# Nanobody variants against a low molecular weight phosphatase family protein

Target, a low molecular weight phosphatase family protein: MKKKINVLFVCIANSCRSQMAEALFNELASNYAVDATAASAGTVPADDVNPSALKVLKELNIDHHSDPKILSDEMMSEADVIISMGCMASDFCPVTFIPKTQDWRINDPVSHPIEKFREVRDVIKEKVDILLQELSKSEK

Starting nanobody (VHH): EVQLVESGGGLVQPGRSLTLSCAASGFTSDDYVMGWYRQAPGKQRELVAAIHYDSTVYADSVKGRFTISRDNAKNSIYLQMNSLRPEDTALYYCAAFDNYEAEQYWGQGTQVTVSS

Computed backbone of the complex, before any changes:
Amino acid sequence: MKKKINVLFVCIANSCRSQMAEALFNELASNYAVDATAASAGTVPADDVNPSALKVLKELNIDHHSDPKILSDEMMSEADVIISMGCMASDFCPVTFIPKTQDWRINDPVSHPIEKFREVRDVIKEKVDILLQELSKSEK
Amino acid sequence: EVQLVESGGGLVQPGRSLTLSCAASGFTSDDYVMGWYRQAPGKQRELVAAIHYDSTVYADSVKGRFTISRDNAKNSIYLQMNSLRPEDTALYYCAAFDNYEAEQYWGQGTQVTVSS
């Protein structure tokens, strides 16, 4: 039976970058020959997903419905791939100590105009496409 | 230059309370995480509590006993520590991470000793 690949995206607030990455990954995964799904979490999660993040996802016809949630030991142990949006520079981010973690170092668009959110969304989409390509090669 | 100055540590009996304060200065943005770490002799530094805007998190060992709060007007955070136990004995550090600059900052630490 095919192994399902679990990807975990992490940032501090789980309100913008990691939420966009989760949404884009799950939307694009069906375009690849891989059984993979993504979740996201934050080390100090906000109450709500950032409205500008939801807006720029909607521009790509992605209706994302998820709430920010606290990163847990169970999520980290169950993940096959862990990707930090840039929190590995912070000691508030425990994924720094996990060998399977990658750091994408995505700029935080919060407090910037909507155009910055579109730029960040597009960078994340490109990285997600590359990741899905690599995961589909591993299935062959 | 970002500076974090802790105060309020001391020697207390088990079951008593203590409030730690951390005054911050020098931030160029308002998008930063602040929190408390502690390090007991021979142990790794561990997160106690953190606050980002109105959101808070706590280590399991302190939930229900400790409360972190923030006073934006004074640019300060506080740790109210109730029902103190000997295992809470540690050097307590204030820490901050500026999300805009992607920079981590540390205070010098304040000692808390819980002993009969």
């Amino acid at each position: 039976m095919k192994k399902k690949i679990n990807v975990l995206f992490v940032c501090i607030a789980n309100s913008c970058r990691s939420q966009m990455a989760e949404a884009l990954f799950n939307e694009l995964a069906s375009n690849y020959a891989v059984d993979a799904t993504a979740a996201s979490a934050g080390t100090v999660p906000a109450d709500d997903v950032n409205p500008s993040a939801l807006k720029v996802l909607k521009e790509l016809n992605i209706d994302h419905h998820s709430d920010p949630k606290i990163l847990s030991d169970e999520m980290m142990s169950e993940a096959d791939v862990i990707i930090s949006m840039g929190c590995m520079a912070s000691d508030f981010c425990p994924v720094t100590f996990i060998p399977k973690t990658q750091d994408w170092r995505i700029n935080d668009p919060v407090s910037h105009p909507i155009e910055k959110f579109r730029e960040v969304r597009d960078v994340i989409k490109e990285k997600v496409d590359i990741l899905l390509q690599e995961l589909s090669k591993s299935e062959k | 230059e970002v500076q974090l100055v802790e105060s309020g540590g001391g020697l207390v009996q088990p079951g008593r309370s203590l409030t730690l304060s951390c005054a911050a200065s020098g931030f160029t943005s308002d998008d930063y995480v602040m929190g408390w770490y502690r390090q007991a002799p021979g142990k790794q530094r561990e997160l106690v509590a953190a606050i980002h805007y109105d959101s808070t998190v706590y280590a399991d060992s302190v939930k229900g006993r400790f409360t972190i709060s923030r006073d934006n007007a004074k640019n300060s955070i506080y740790l109210q520590m109730n029902s103190l136990r000997p295992e809470d004995t540690a050097l307590y550090y204030c820490a901050a991470f500026d999300n805009y600059e992607a920079e981590q900052y540390w205070g010098q630490g304040t000692q808390v000793t819980v002993s009969s």

The target site consisted mostly of loops, with hydrophobic residues such as I12, V44, I70 and F92 alongside the polar S90 and the acidic D91 and D108. In the starting design, the first lead, both framework and CDR residues of the binder surrounded target F92. All structures and outcomes here are expectations of a structure prediction model, not measurements, and real binding may differ. Numbering is sequential along each chain and follows no antibody scheme.

## 1. Q104P

The CDR3 change Q104P weakened the modelled interaction and was not kept. The glutamine had hydrogen-bonded to target S90 and the backbone of D91. Proline has no polar side chain and constrains the backbone, either of which might have mattered, but the variant could not be placed reliably on the target.

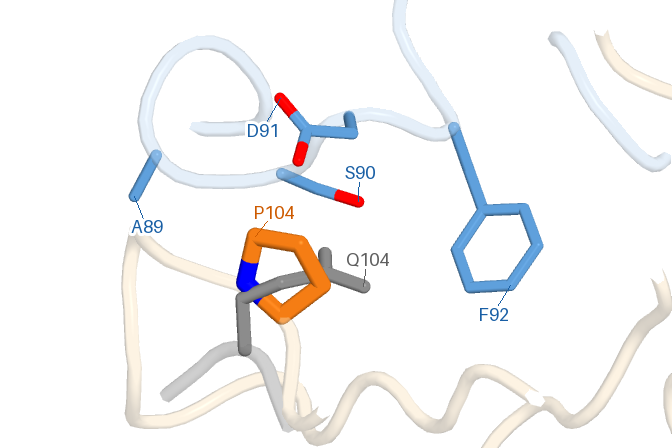
Q104P laid onto the earlier design's pose, with the old side chain in gray, the new one in orange and target A89, S90, D91 and F92 in blue. Each close-up shows one of several predicted models, with close polar atoms joined by dashes; the text counts only contacts that most of the models share.

## 2. Y53F

With Y53F in CDR2, the modelled interaction became much stronger, and this variant became the current lead. The tyrosine had made no consistent contact, whereas phenylalanine rested against target V110. Removing the hydroxyl probably suited the ring to this nonpolar neighbour. Hydrogen bonds also appeared from binder D30 to target S111 and from binder N99 to target R17 and D108.

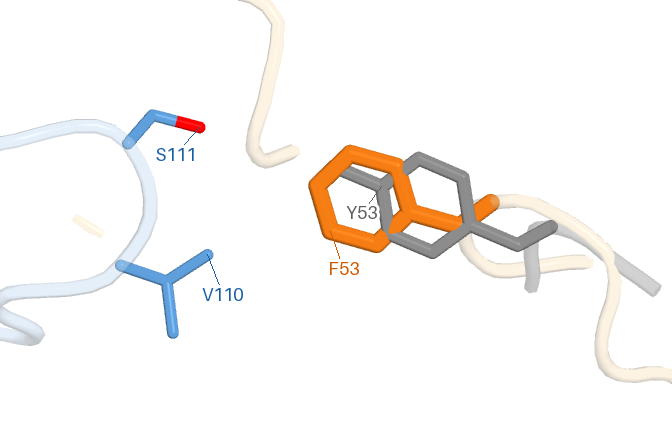
Y53F with target V110 and S111.

## 3. D31N

D31N, in CDR1, left the modelled interaction essentially unchanged and was not carried forward. The aspartate had lain near the similarly charged target D108, and asparagine formed a hydrogen bond to it. The contacts did not explain why this apparently favourable exchange brought no gain.

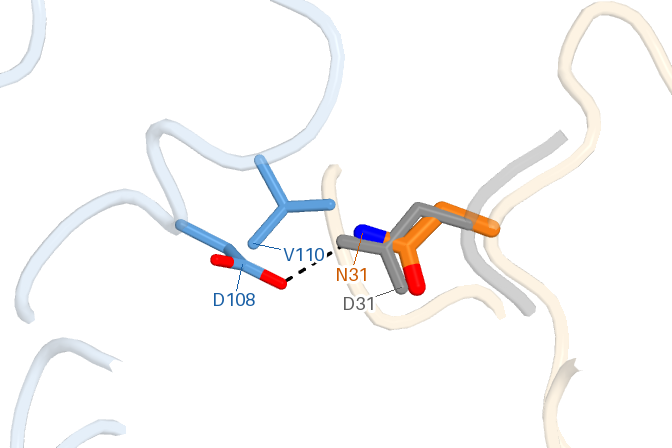
D31N with target D108 and V110.

## 4. Y100S

The modelled interaction was much weaker after the CDR3 change Y100S, so tyrosine stayed. Its ring had lain against target N107 and H112, while the small serine only grazed N107. Lost packing was the likely cause, although the hydrogen bond from binder D30 to target S111 also disappeared.

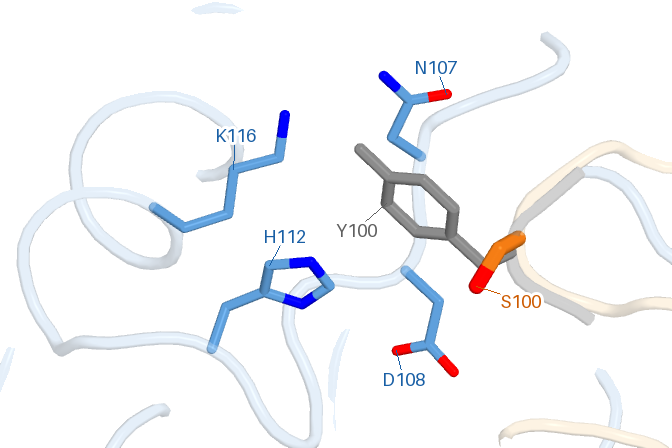
Y100S with target N107, D108, H112 and K116.

## 5. G35Y

G35Y in CDR1 strengthened the modelled interaction and joined Y53F in the current lead. Glycine had scarcely reached target F92, whereas tyrosine packed against it, plausibly filling space with an aromatic partner. Binder Q104 gained packing and a further hydrogen bond with target D91, and binder V57 met target I70. These gains apparently outweighed the loss of binder V33's contact with target F92 and of the hydrogen bonds from binder D30 to target S111 and binder Y37 to the target D91 backbone.

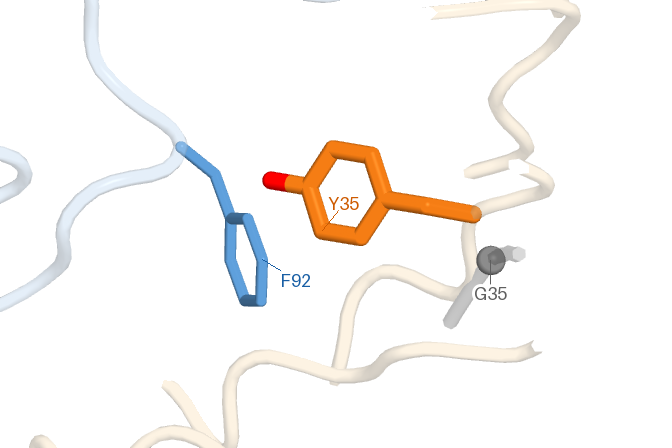
G35Y with target F92.

## 6. Q104L

Q104L gave a weaker modelled interaction, and the current lead stood. Leucine still touched target S90 and D91 but could not reproduce the glutamine's hydrogen bonds to D91, and both it and binder F97 lost contact with target F92. Gains elsewhere, including binder F53 against target V110, evidently did not compensate.

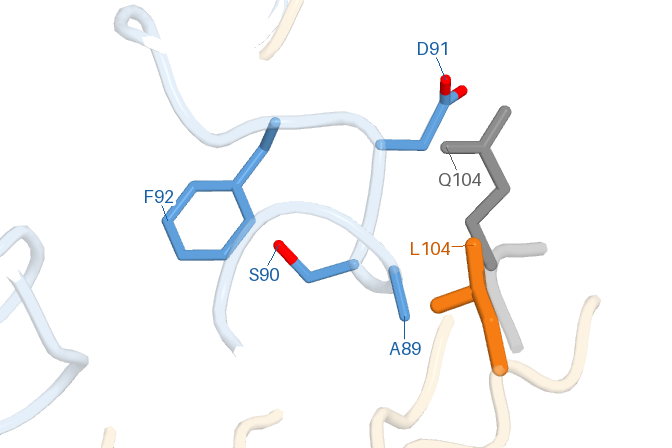
Q104L with target A89, S90, D91 and F92.

## 7. A96N

The CDR3 change A96N greatly weakened the modelled interaction and was dropped. Alanine had made only marginal contact with target F92. The larger, polar asparagine may have fitted poorly, but without a dependable model of the complex the cause remained uncertain.

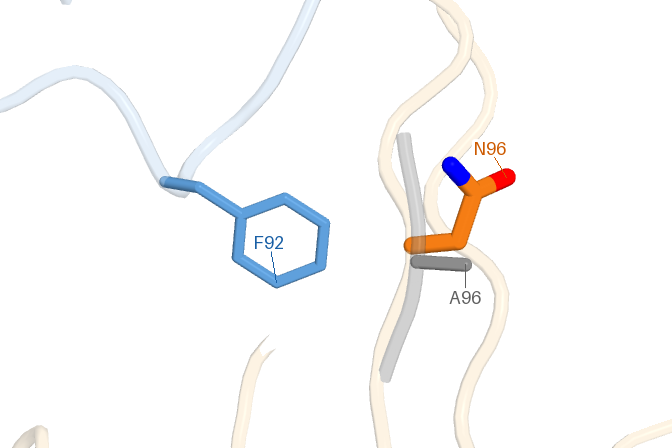
A96N laid onto the earlier design's pose, with target F92.

## 8. D31N

Made in the Y53F/G35Y background, D31N produced a stronger modelled interaction and entered the current lead. A hydrogen bond to target D108 again replaced the close approach of negative charges. Binder F53 regained contact with target V110, while binder Q104 stopped packing against target D91. The contrast with variant 3 suggested that the benefit depended on Y35, although the contacts did not show how.

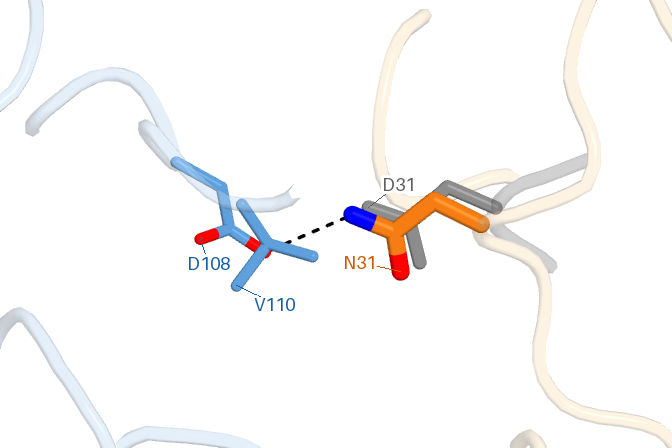
D31N with target D108 and V110.

## 9. Q104K

With Q104K, the modelled interaction became much weaker, and glutamine was retained. Lysine stayed against target S90 and F92 and formed a salt bridge with D91, in place of the glutamine's hydrogen bonds to that residue's side chain and backbone. Charge pairing appeared to be a poor substitute for the amide's bonding geometry.

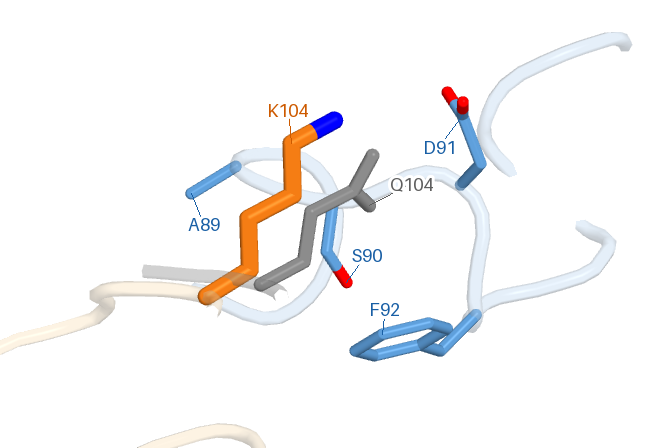
Q104K with target A89, S90, D91 and F92.

## 10. V33L

V33L in CDR1 sharply weakened the modelled interaction and was discarded. Leucine kept the valine's contact with target I12 and also reached V44. However, binder F97 and Q104 lost their packing with target F92, and Q104 lost a hydrogen bond to target D91. The extra bulk may have displaced CDR3 from this loop.

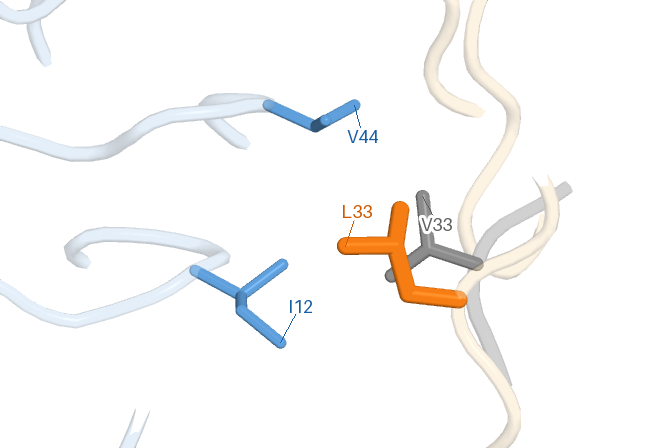
V33L with target I12 and V44.

## 11. F97E

A much weaker modelled interaction followed the CDR3 change F97E, which was not kept. The phenylalanine had spanned target I12, A89, S90 and F92. Glutamate hydrogen-bonded to S90 and still touched F92, but gave up I12 and A89. A negative charge was probably costly on this largely nonpolar patch.

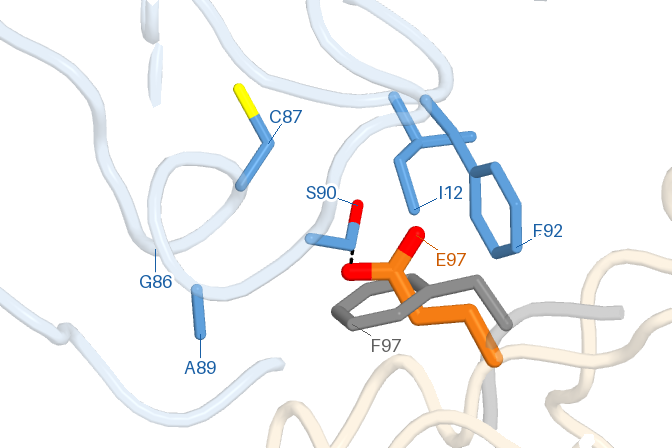
F97E with target I12, A89, S90 and F92.

## 12. F97M

F97M made the modelled interaction weaker, leaving the current lead in place. Methionine preserved the contacts with target I12, S90 and F92 but missed A89. The penalty was smaller than with glutamate, consistent with a flexible hydrophobic chain partly replacing the ring.

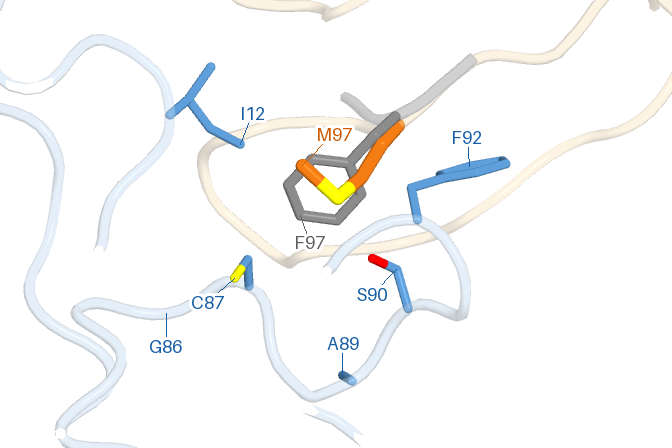
F97M with target I12, A89, S90 and F92.

## 13. S55F

The modelled interaction was about as strong with S55F in CDR2 as without it, and serine stayed. Its hydrogen bond to the backbone of target P45 gave way to ring packing along P45, A46 and D47, and binder Y100 gained a hydrogen bond to the target V110 backbone. Gains and losses seemingly cancelled.

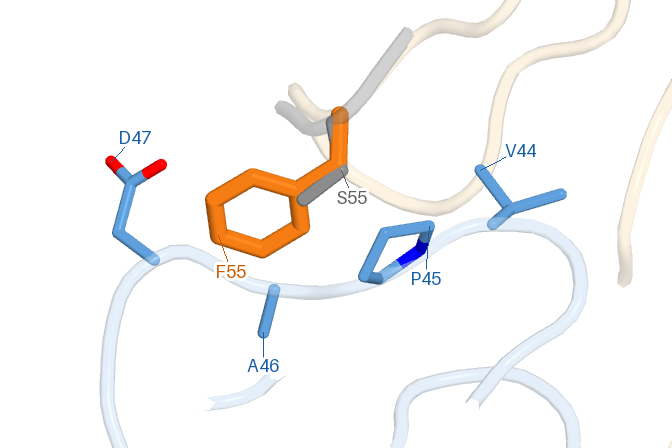
S55F with target V44, P45, A46 and D47.

## 14. F97Y

F97Y weakened the modelled interaction and was set aside. Tyrosine retained the phenylalanine's packing and added a hydrogen bond to the backbone of target G86, so the contacts alone did not explain the result. Removing water from the hydroxyl may have cost more than the bond returned.

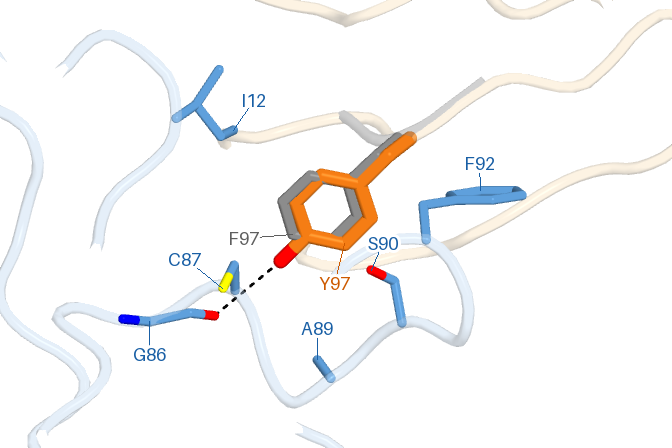
F97Y with target I12, G86, A89, S90 and F92.

## 15. Q104M

After Q104M the modelled interaction was weaker, and the current lead was kept. Methionine lay against target S90 and F92 but lacked the hydrogen bonds to D91, and binder F97 lost contact with target F92. As with leucine, nonpolar packing seemed insufficient here.

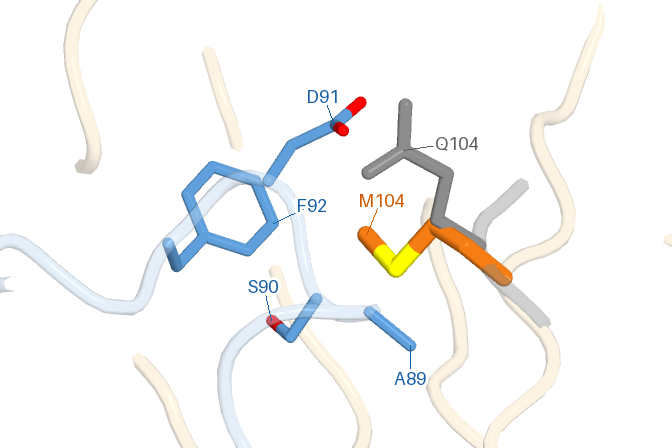
Q104M with target A89, S90, D91 and F92.

## Best design and preferences of the target

The best design carried D31N/G35Y/Y53F. Its interface was predicted with confidence, and its modelled interaction was much stronger than that of the starting nanobody.

Final sequence: EVQLVESGGGLVQPGRSLTLSCAASGFTSDNYVMYWYRQAPGKQRELVAAIHFDSTVYADSVKGRFTISRDNAKNSIYLQMNSLRPEDTALYYCAAFDNYEAEQYWGQGTQVTVSS

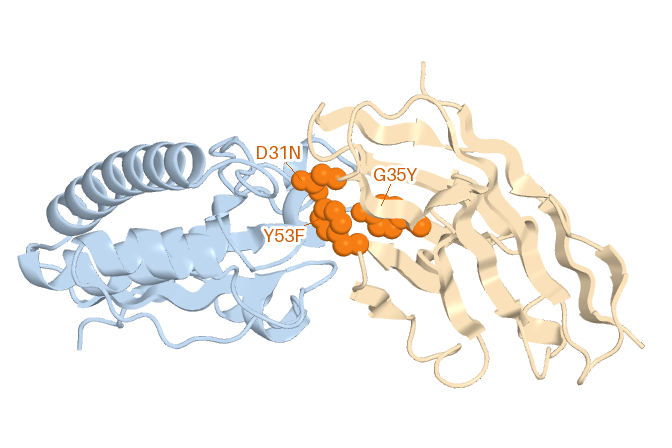
The final complex, with the target in pale blue, the binder in pale orange and the D31N/G35Y/Y53F side chains as orange spheres.

The predictions favoured a binder that surrounds target F92 with aromatic side chains, here Y35, Y37, F97 and W106. At binder position 97, phenylalanine did better than flexible, hydroxylated or acidic replacements. Phenylalanine also suited position 53, against target V110. Near the target's aspartates, neutral amides were preferred: binder Q104 at target D91 and, once Y35 was present, binder N31 at target D108. Binder H52 and V57 supplied further packing around target V44, though neither was varied, and position 55 accepted serine or phenylalanine.

The predictions disfavoured enlarging binder V33 to leucine or A96 to asparagine, trimming Y100 to serine, and replacing Q104 with proline, a hydrophobic chain or lysine, even when a salt bridge resulted.